The target is VPS25, a subunit of the ESCRT-II complex, from a Sordariomycetes fungus; the sequence may cover only one domain of it: MSTTPPAPSDSSSTPNPPASKPSSSSSSSSSAGTLLPNDTYPFPREFFFPPFFTRQTNLTTHHAQLTKWSTLLLSYCRHHRLFKVSLSPDTLPFHNPRINRRLAVGDIKSVVDFLKKDGRAEYVPLTGTSTSKKDSEQQGGGGGGGGGGGVDEAFVYWRTPEEWGSLIEGWVEETGQRGSVLTVYELREGEGTRGTEIWGMDGDVLVKALGTVVKRGKAQIFQSGEDSLGVKFF
The binder is a minibinder of 85 residues, and it started from this sequence: MSEIEEFMLDLYEEVFLKTLEENSFENESEKKEALKKALRKFFKENGFEPTDEEAEKIIDAILYGDVSLDDLIKEVSKIFKRSKQ

In silico complex, binder last:
Amino acid sequence: MSTTPPAPSDSSSTPNPPASKPSSSSSSSSSAGTLLPNDTYPFPREFFFPPFFTRQTNLTTHHAQLTKWSTLLLSYCRHHRLFKVSLSPDTLPFHNPRINRRLAVGDIKSVVDFLKKDGRAEYVPLTGTSTSKKDSEQQGGGGGGGGGGGVDEAFVYWRTPEEWGSLIEGWVEETGQRGSVLTVYELREGEGTRGTEIWGMDGDVLVKALGTVVKRGKAQIFQSGEDSLGVKFF
Amino acid sequence: MSEIEEFMLDLYEEVFLKTLEENSFENESEKKEALKKALRKFFKENGFEPTDEEAEKIIDAILYGDVSLDDLIKEVSKIFKRSKQ
């Protein structure tokens, strides 16, 4: 099922013979990654090496660092099924408490910006949400303080909205839902999608995914009630 | 991952993580001396002997500095070059 042999960037000439097929090599997962307490993600070796958390001034080394962080962030979010992350140095995966190291906010944003170039991330708008409006009114800008409320968030697209859209179209075909009217709530939490990858999706990412289906002419989104969206698939 | 990057990862795991997690220290001087001892042992097992100044520099960089990987590799490479002479 895994279609991604890692890129040859890790093609070490280990003495493991070809006869120890990928399943045998992958079964030694303890050598492939390390767990932090209370987290199931197998972090790569470089995560436990302090310079991984230090911005590299050499451009080639910096690009390599961003590539490794981007891969880590995508796979971490995929592992935990996280659609958004807080851009906070105090949370995983940006903090390694075992070695007491963390990315500064500016470096976290550099990783997000790097992912944005490939369409794999997007900042969550802070305006227009009830919480961001409240933070503005409170002068919640503990201005020079740092670490206060108003932490930025980013979508992390380990599966892009386009890929989600295609997955949803496949579900429509499999279940004969063409012509049916469904709400976003029914797609996210309804019995019809229970047990599928659609069930439990972030609402904002789901709407973005449906938008890609609309652009392809395969769906129409409409207001279904005061605070709900509906979709009809064609 | 390059051979030097693998060496640096091995160095950190065997010298820093192991020493810091297996021991308690009353002060920074005791901690640094334990790390220097472990660092010299690690290098010796790999066929190299750092000077005291070289060992101190690597330990300070990792413990207290925002060390770049390039700078750390440069310091370790000096030990490799000196030992080949």
């Amino acid at each position: 099922m895994s279609t991604t042999p890692p890129a040859p960037s890790d093609s070490s000439s280990t003495p493991n013979p070809p006869a120890s097929k990928p399943s045998s090599s992958s079964s030694s997962s303890s050598s492939a990654g390390t767990l932090l307490p209370n987290d199931t993600y197998p972090f790569p070796r470089e995560f436990f090496f302090p310079p991984f958390f230090t911005r590299q001034t050499n451009l080639t080394t910096h690009h390599a660092q961003l590539t490794k962080w981007s891969t880590l962030l995508l796979s971490y979010c995929r592992h935990h099924r996280l659609f958004k992350v807080s851009l906070s140095p105090d949370t995983l995966p940006f903090h390694n408490p075992r070695i007491n190291r963390r990315l500064a906010v500016g470096d976290i944003k550099s990783v997000v910006d790097f992912l944005k170039k490939d369409g794999r991330a997007e900042y969550v708008p802070l305006t227009g949400t009830s919480t961001s409006k409240k933070d503005s009114e409170q002068q919640g800008g503990g201005g020079g303080g740092g670490g206060g409320g108003g932490v930025d968030e980013a979508f992390v697209y380990w599966r892009t909205p386009e890929e989600w859209g295609s997955l949803i179209e496949g579900w429509v075909e499999e279940t004969g839902q063409r012509g049916s009217v469904l709400t976003v709530y029914e797609l996210r939490e309804g019995e019809g999608t229970r047990g599928t990858e659609i069930w439990g999706m972030d609402g904002d990412v789901l709407v973005k995914a449906l938008g890609t289906v609309v652009k392809r002419g395969k769906a129409q989104i409409f207001q279904s009630g005061e605070d709900s969206l509906g979709v009809k698939f064609f | 991952m390059s051979e030097i990057e693998e060496f640096m990862l091995d160095l950190y795991e065997e010298v820093f993580l192991k020493t810091l997690e297996e021991n308690s220290f009353e002060n920074e001087s005791e901690k640094k001396e334990a790390l220097k001892k472990a660092l010299r042992k690690f290098f010796k097992e790999n066929g190299f002997e750092p000077t005291d100044e070289e060992a101190e520099k690597i330990i300070d960089a990792i413990l207290y500095g925002d060390v770049s990987l390039d700078d750390l590799i440069k310091e370790v490479s000096k030990i490799f070059k000196r030992s080949k002479q």

ESCRT-II is part of the machinery that sorts membrane proteins at endosomes. The site on VPS25 mixes greasy and basic character. Its centre is a run of aromatic and proline residues, F48, F49, P50 and P51, with I99 nearby. Around them lie the positively charged R45, K68, R98 and R101, and the polar T54, Q56 and T61. The starting binder met this surface mostly with helix 1. There M8, L9 and Y12 covered F49, and Y12 also reached F48, P50 and I99. Acidic residues on the same helix formed salt bridges: E5 with K68, D10 and E13 with R45, and E21 with R98. Helix 4 added L69 and L72 against F49 and a hydrogen bond from D70 to T61, while the backbone of I62, in helix 3, hydrogen-bonded to R101. No binding has been measured for any of these designs; the structures and the rankings alike come from computation.

Trial 1 made M1S in the starting design, at the loop that opens the chain. The variant scored level with its parent, so the starting design remained the running best. M1 had made only slight contact with the target's E46, and S1 made none that lasted. The pose moved somewhat, but a position with so little contact probably had little to lose.

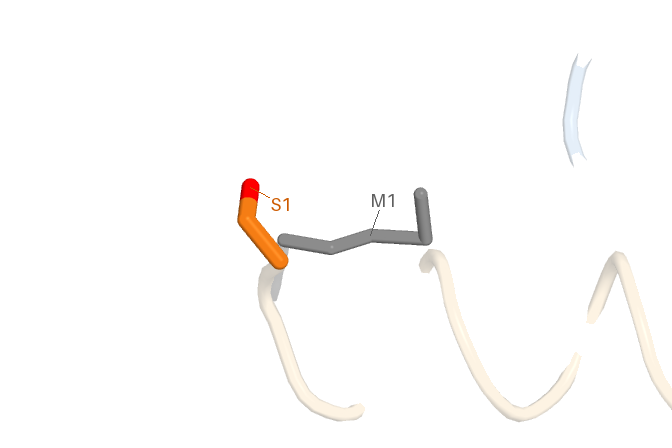
Close-up of M1S, with the old side chain gray and the new one orange, and the old binder laid onto the new pose; no target residue (blue) is close enough to be drawn. Each close-up shows one of several predicted models, with close polar atoms joined by dashes; the description keeps to bonds found in a majority of the models.

Trial 2 made M8Q, in helix 1. It ranked lower, and the starting design stayed the running best. M8 had rested against the target's F49, whereas Q8 kept only a glancing contact with it. Some contacts appeared elsewhere, including one between I62 and P50, but Y12 lost I99. The likely reason is polarity: an amide is a poorer partner for an aromatic ring than a greasy methionine.

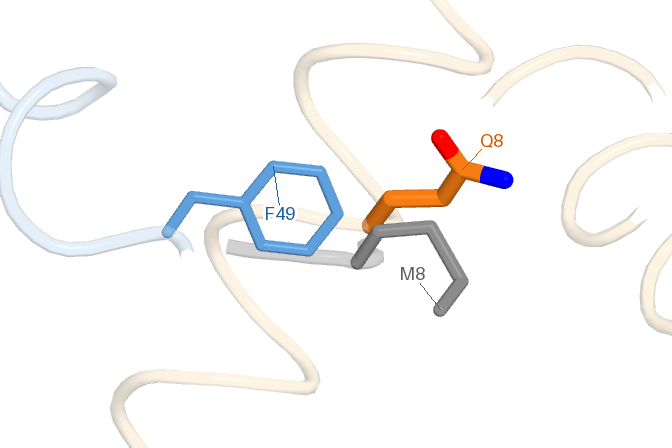
Close-up of M8Q, with the target's F49 drawn.

Trial 3 combined L9E, Y12L and E13Y, all in helix 1. The triple mutant scored far below the starting design, which was kept. Before the change, L9 covered R45 and F49, Y12 spanned F48, F49, P50 and I99, and E13 paired with R45. The variant's modelled pose was too uncertain to say what replaced those contacts. Nor can the drop be assigned to any one of the three, though together they removed an aromatic ring and moved the negative charge.

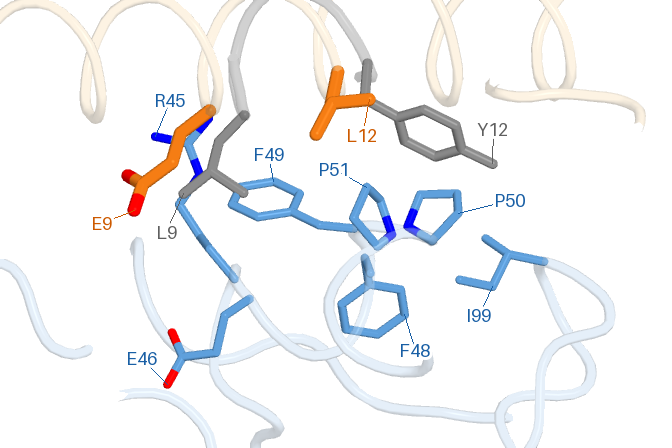
Close-up of Y12L and L9E, with the target's R45, E46, F48, F49, P50, P51 and I99 drawn.

Trial 4 combined E6Q and E21M in helix 1 with L69Y in helix 4. It is predicted to destabilize the complex strongly, and the starting design was retained. E6 had touched R45 only lightly, E21 had held a salt bridge with R98, and L69 had covered F49 while its backbone hydrogen-bonded to Q56. Again the pose was not reliable enough to read new contacts from. Two acidic side chains were lost beside a basic surface, which may have contributed, but the trial doesn't separate that from the effect of L69Y.

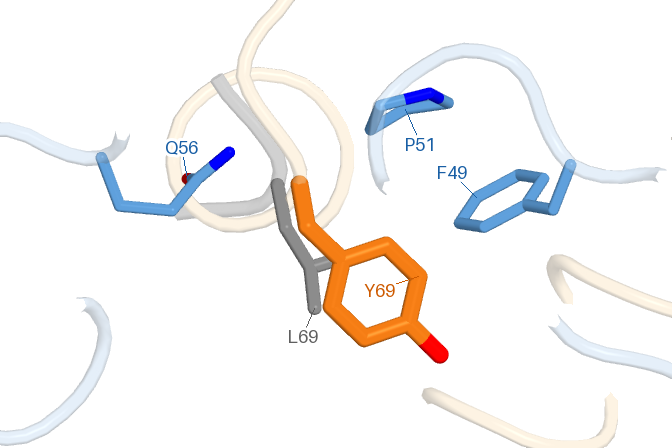
Close-up of L69Y, with the variant laid onto the earlier design's pose and the target's F49, P51 and Q56 drawn.

Trial 5 made L9Y, alone, in helix 1. It ranked higher than the starting design and became the running best. L9 had covered R45 and F49; Y9 kept both, added E46, and formed a hydrogen bond with K68. A plausible reason is that the larger aromatic side chain covers more of this surface while its hydroxyl offers a polar contact that leucine cannot.

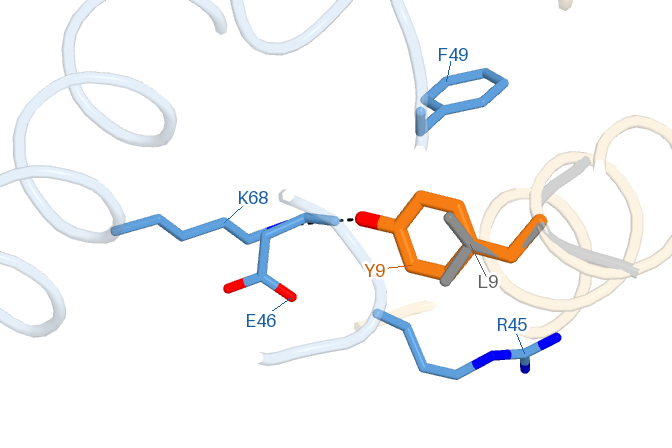
Close-up of L9Y, with the target's R45, E46, F49 and K68 drawn.

Trial 6 added S29A, in helix 2, to the L9Y design. The outcome was a near tie, and the L9Y design remained the running best. Neither S29 nor A29 had a lasting contact with the target. The pose shifted, but with nothing at the interface to gain or lose, a flat result is unsurprising.

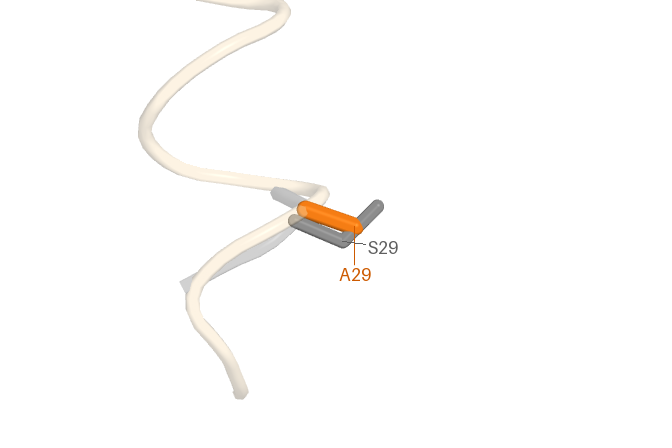
Close-up of S29A, with the old binder laid onto the new pose; no target residue is close enough to be drawn.

Trial 7 made L63Q, in helix 3. This variant scored above the L9Y design and took over as the running best, now carrying L9Y and L63Q. Both L63 and Q63 touched the target's R101 only lightly, so the direct contact hardly changed. The pose shifted, and the backbone of D70 gained a hydrogen bond to Q56. A polar side chain may sit more comfortably than leucine near a charged arginine, but the contacts don't fully explain the gain.

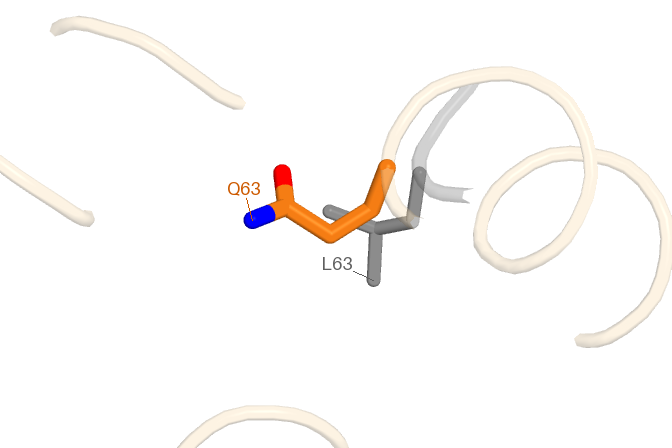
Close-up of L63Q; no target residue is close enough to be drawn.

Trial 8 combined L11M in helix 1, S29A in helix 2 and I73A in helix 4. The triple mutant is predicted to stabilize the complex relative to its parent, and all three mutations were carried forward in the new running best. None of the three positions touched the target before or after. The changes appeared elsewhere: the backbone of G65 hydrogen-bonded to R101, and D70 made fuller contact with Q56, including a further hydrogen bond. S29A had been neutral by itself on an earlier background, but L11M and I73A were not tested singly, so the credit stays shared.

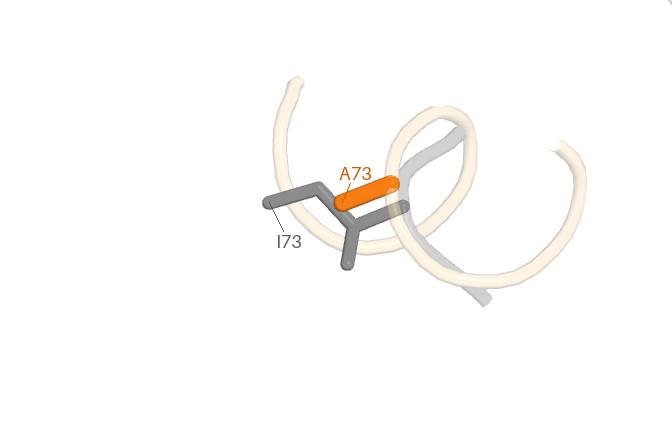
Close-up of I73A; no target residue is close enough to be drawn.

Trial 9 made M8I, in helix 1. It ranked far lower, and the running best was unchanged. I8 still lay against F49, as M8 had, so the contact at the position itself doesn't account for the result. The pose shifted, however, and other contacts went: Y12 with I99, and the backbone hydrogen bonds from V67 to T54 and from D70 to Q56. Methionine and isoleucine are both greasy, so the difference may lie in their size and shape.

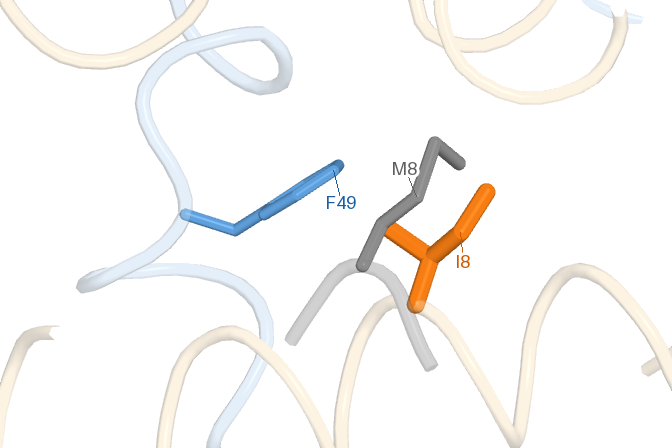
Close-up of M8I, with the target's F49 drawn.

Trial 10 made L69D, in helix 4. The mutant scored far below the running best, which was kept. L69 had covered F49; D69 lost that contact, although its backbone hydrogen-bonded to Q56. Hydrogen bonds from G65 to R101, from V67 to T54 and from D70 to Q56 disappeared as well. The probable problem is a negative charge placed where the target offers an aromatic ring.

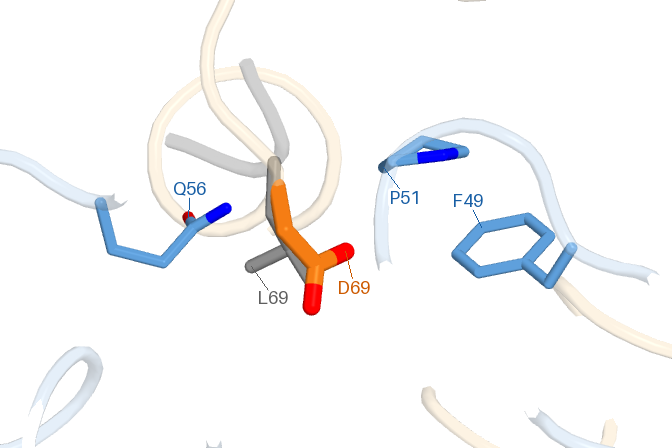
Close-up of L69D, with the target's F49, P51 and Q56 drawn.

Trial 11 combined Y12T and E21R in helix 1 with L69W in helix 4. It is predicted to be strongly destabilizing, and the running best stood. Y12 had reached F48, F49, P50 and I99, while the smaller T12 kept only F49. At position 21, a salt bridge with R98 gave way to an arginine facing another arginine. W69 did cover F49 and T61, but contacts from G65 and D70 were lost. Lost aromatic surface and charge repulsion are both likely contributors, in proportions the trial cannot settle.

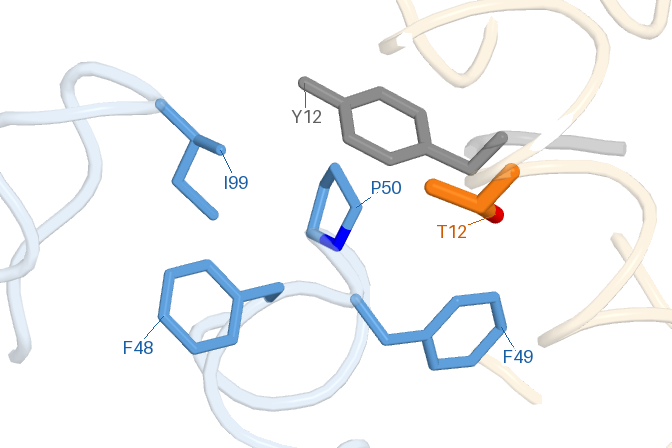
Close-up of Y12T, with the target's F48, F49, P50 and I99 drawn.

Trial 12 combined Y9H, Y12H and E21A, all in helix 1. The result fell far below the running best, which was retained. H9 kept R45 and F49 but lost E46. H12 held F48, F49 and P50 and its side chain hydrogen-bonded to the backbone of F48, yet it no longer reached I99. A21 had no contact in place of the salt bridge with R98. The smaller rings and the missing charge could each have cost something, but they were not separated.

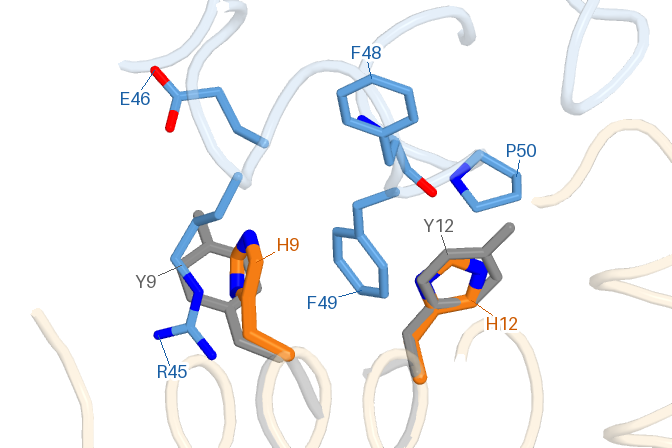
Close-up of Y12H and Y9H, with the old binder laid onto the new pose and the target's R45, E46, F48, F49 and P50 drawn.

Trial 13 made L72A, in helix 4. It came out about even, and the running best was not replaced. L72 had lain against F49, while the much smaller A72 only grazed P51. In exchange, V67 moved onto P51 and the backbone of Q63 hydrogen-bonded to R101. These new contacts may have offset the lost greasy surface.

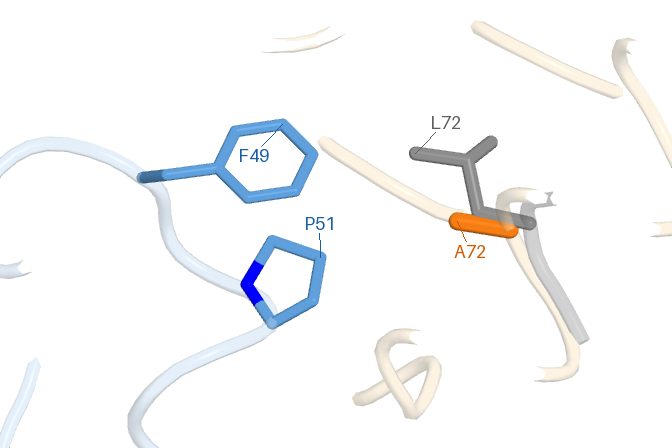
Close-up of L72A, with the target's F49 and P51 drawn.

Trial 14 made D10K, in helix 1. The score hardly moved, and the running best stayed in place. D10 had formed a salt bridge with R45; K10, carrying the opposite charge, touched that arginine only lightly. Like charges should not favor each other, but E13 still paired with R45, which may have softened the loss.

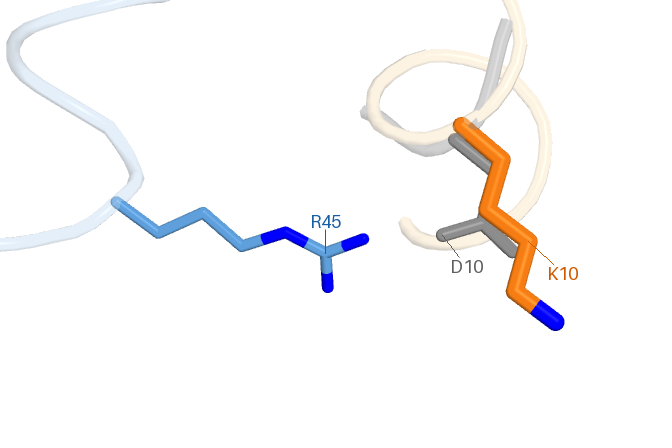
Close-up of D10K, with the target's R45 drawn.

Trial 15 made D10E at the same position. This too ranked level with the running best, which was kept. The charge was preserved, yet the longer E10 made only slight contact with R45 and the salt bridge was gone. Since both replacements lost the bridge at no clear cost, it probably contributes little to the predicted ranking.

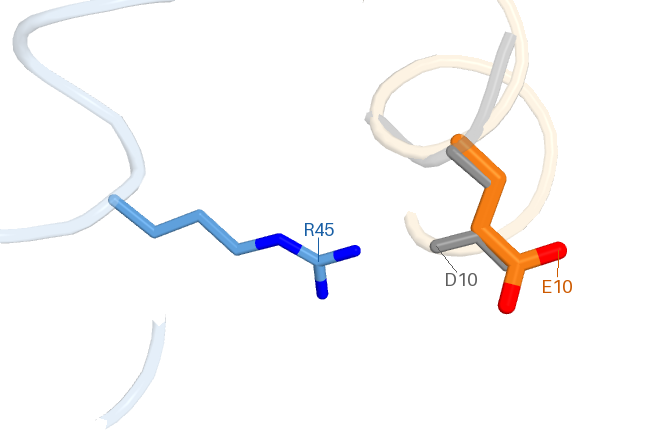
Close-up of D10E, with the target's R45 drawn.

Trial 16 combined E13K in helix 1, D66E in the loop before helix 4, and L72Q in helix 4. It ranked far below the running best, which was left as it was. E13 had paired with R45, and K13 had no lasting contact. The backbone hydrogen bond from D66 to T54 was replaced by simple contact from E66, and Q72 lost F49. The pose shifted, D10 let go of R45, and Y12 gave up F48 and I99 while gaining P51. Putting a positive charge near R45 is a likely fault, but the three mutations can't be untangled.

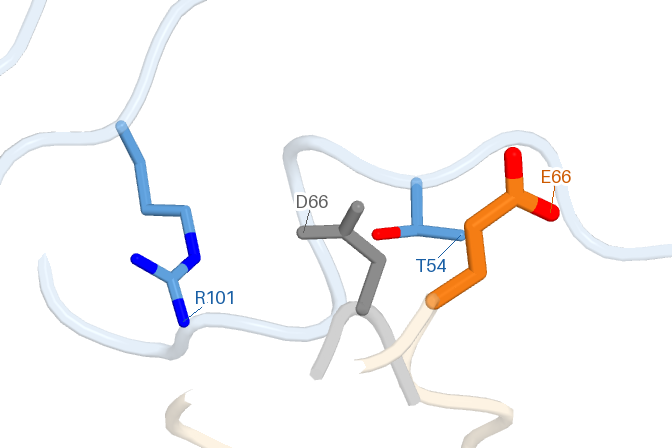
Close-up of D66E, with the target's T54 and R101 drawn.

Trial 17 made L69S, in helix 4. It scored on a par with the running best, which did not change. L69 had covered F49, while S69 made only light contact with F49, P51, F52 and Q56, in a shifted pose. Serine is small and polar but uncharged, so the heavy penalty for L69D probably owed more to aspartate's charge than to the loss of leucine.

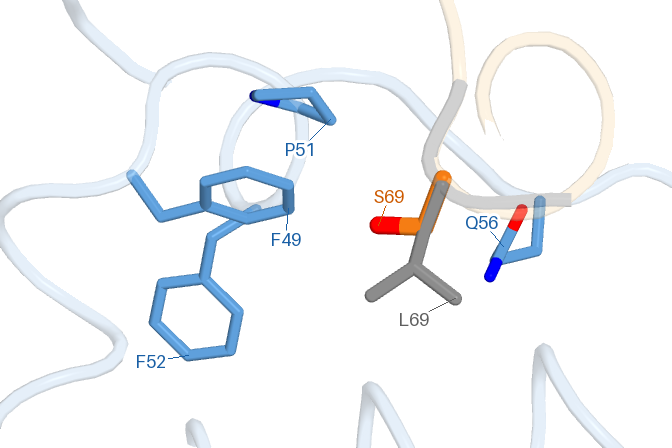
Close-up of L69S, with the target's F49, P51, F52 and Q56 drawn.

The overall best was therefore the design from trial 8, which carries L9Y, L11M, S29A, L63Q and I73A and ranked far above the starting design. Its modelled interface is confident: MSEIEEFMYDMYEEVFLKTLEENSFENEAEKKEALKKALRKFFKENGFEPTDEEAEKIIDAIQYGDVSLDDLAKEVSKIFKRSKQ

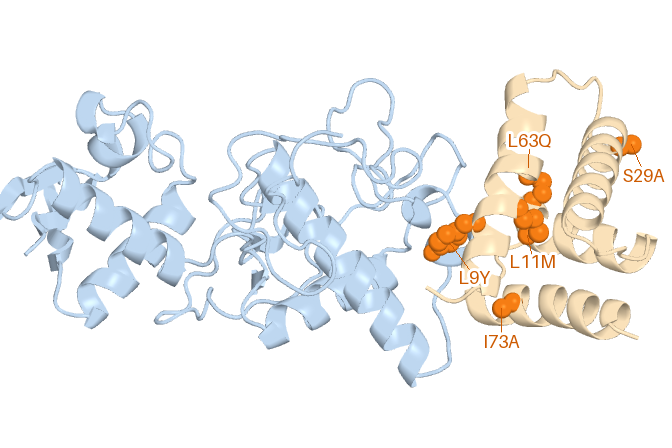
The whole final complex, with the target pale blue, the binder pale orange, and the side chains that differ from the start shown as orange spheres.

For this target, the predictions favor a first helix that sets greasy and aromatic side chains against F49 and its neighbors. Position 9 favors tyrosine, the clearest single gain at a contact. Position 8 favors methionine over both glutamine and isoleucine, so a greasy side chain alone is not enough. Y12 covers the most greasy surface, and every design that replaced it, with leucine, threonine or histidine, fell far behind; each carried other mutations too, so its importance is likely rather than proven.

The basic rim suits acidic partners, with uneven certainty. E21 faces R98 and E13 faces R45, and designs that lost either one ranked much lower, but always alongside other changes. E5 pairs with K68 and was never varied. D10 appears replaceable, since lysine and glutamate did about as well.

On helix 4, position 69 tolerates leucine or serine but not aspartate, while tyrosine and tryptophan were seen only in poor combinations. Position 72 accepts alanine. The nearby loop contributes backbone hydrogen bonds from G65 to R101 and from D66 and V67 to T54, and D70 holds Q56 and T61. Several poor variants lost some of these, although extra hydrogen bonds did not by themselves raise a design's rank. Changes away from the interface can also help, as trial 8 showed, for reasons the contacts leave open.

What the predictions advise against is a negative charge against F49 from position 69, a polar glutamine at position 8 and, more tentatively, a positive charge facing R98 or R45 from positions 21 or 13, or the loss of the aromatic ring at position 12.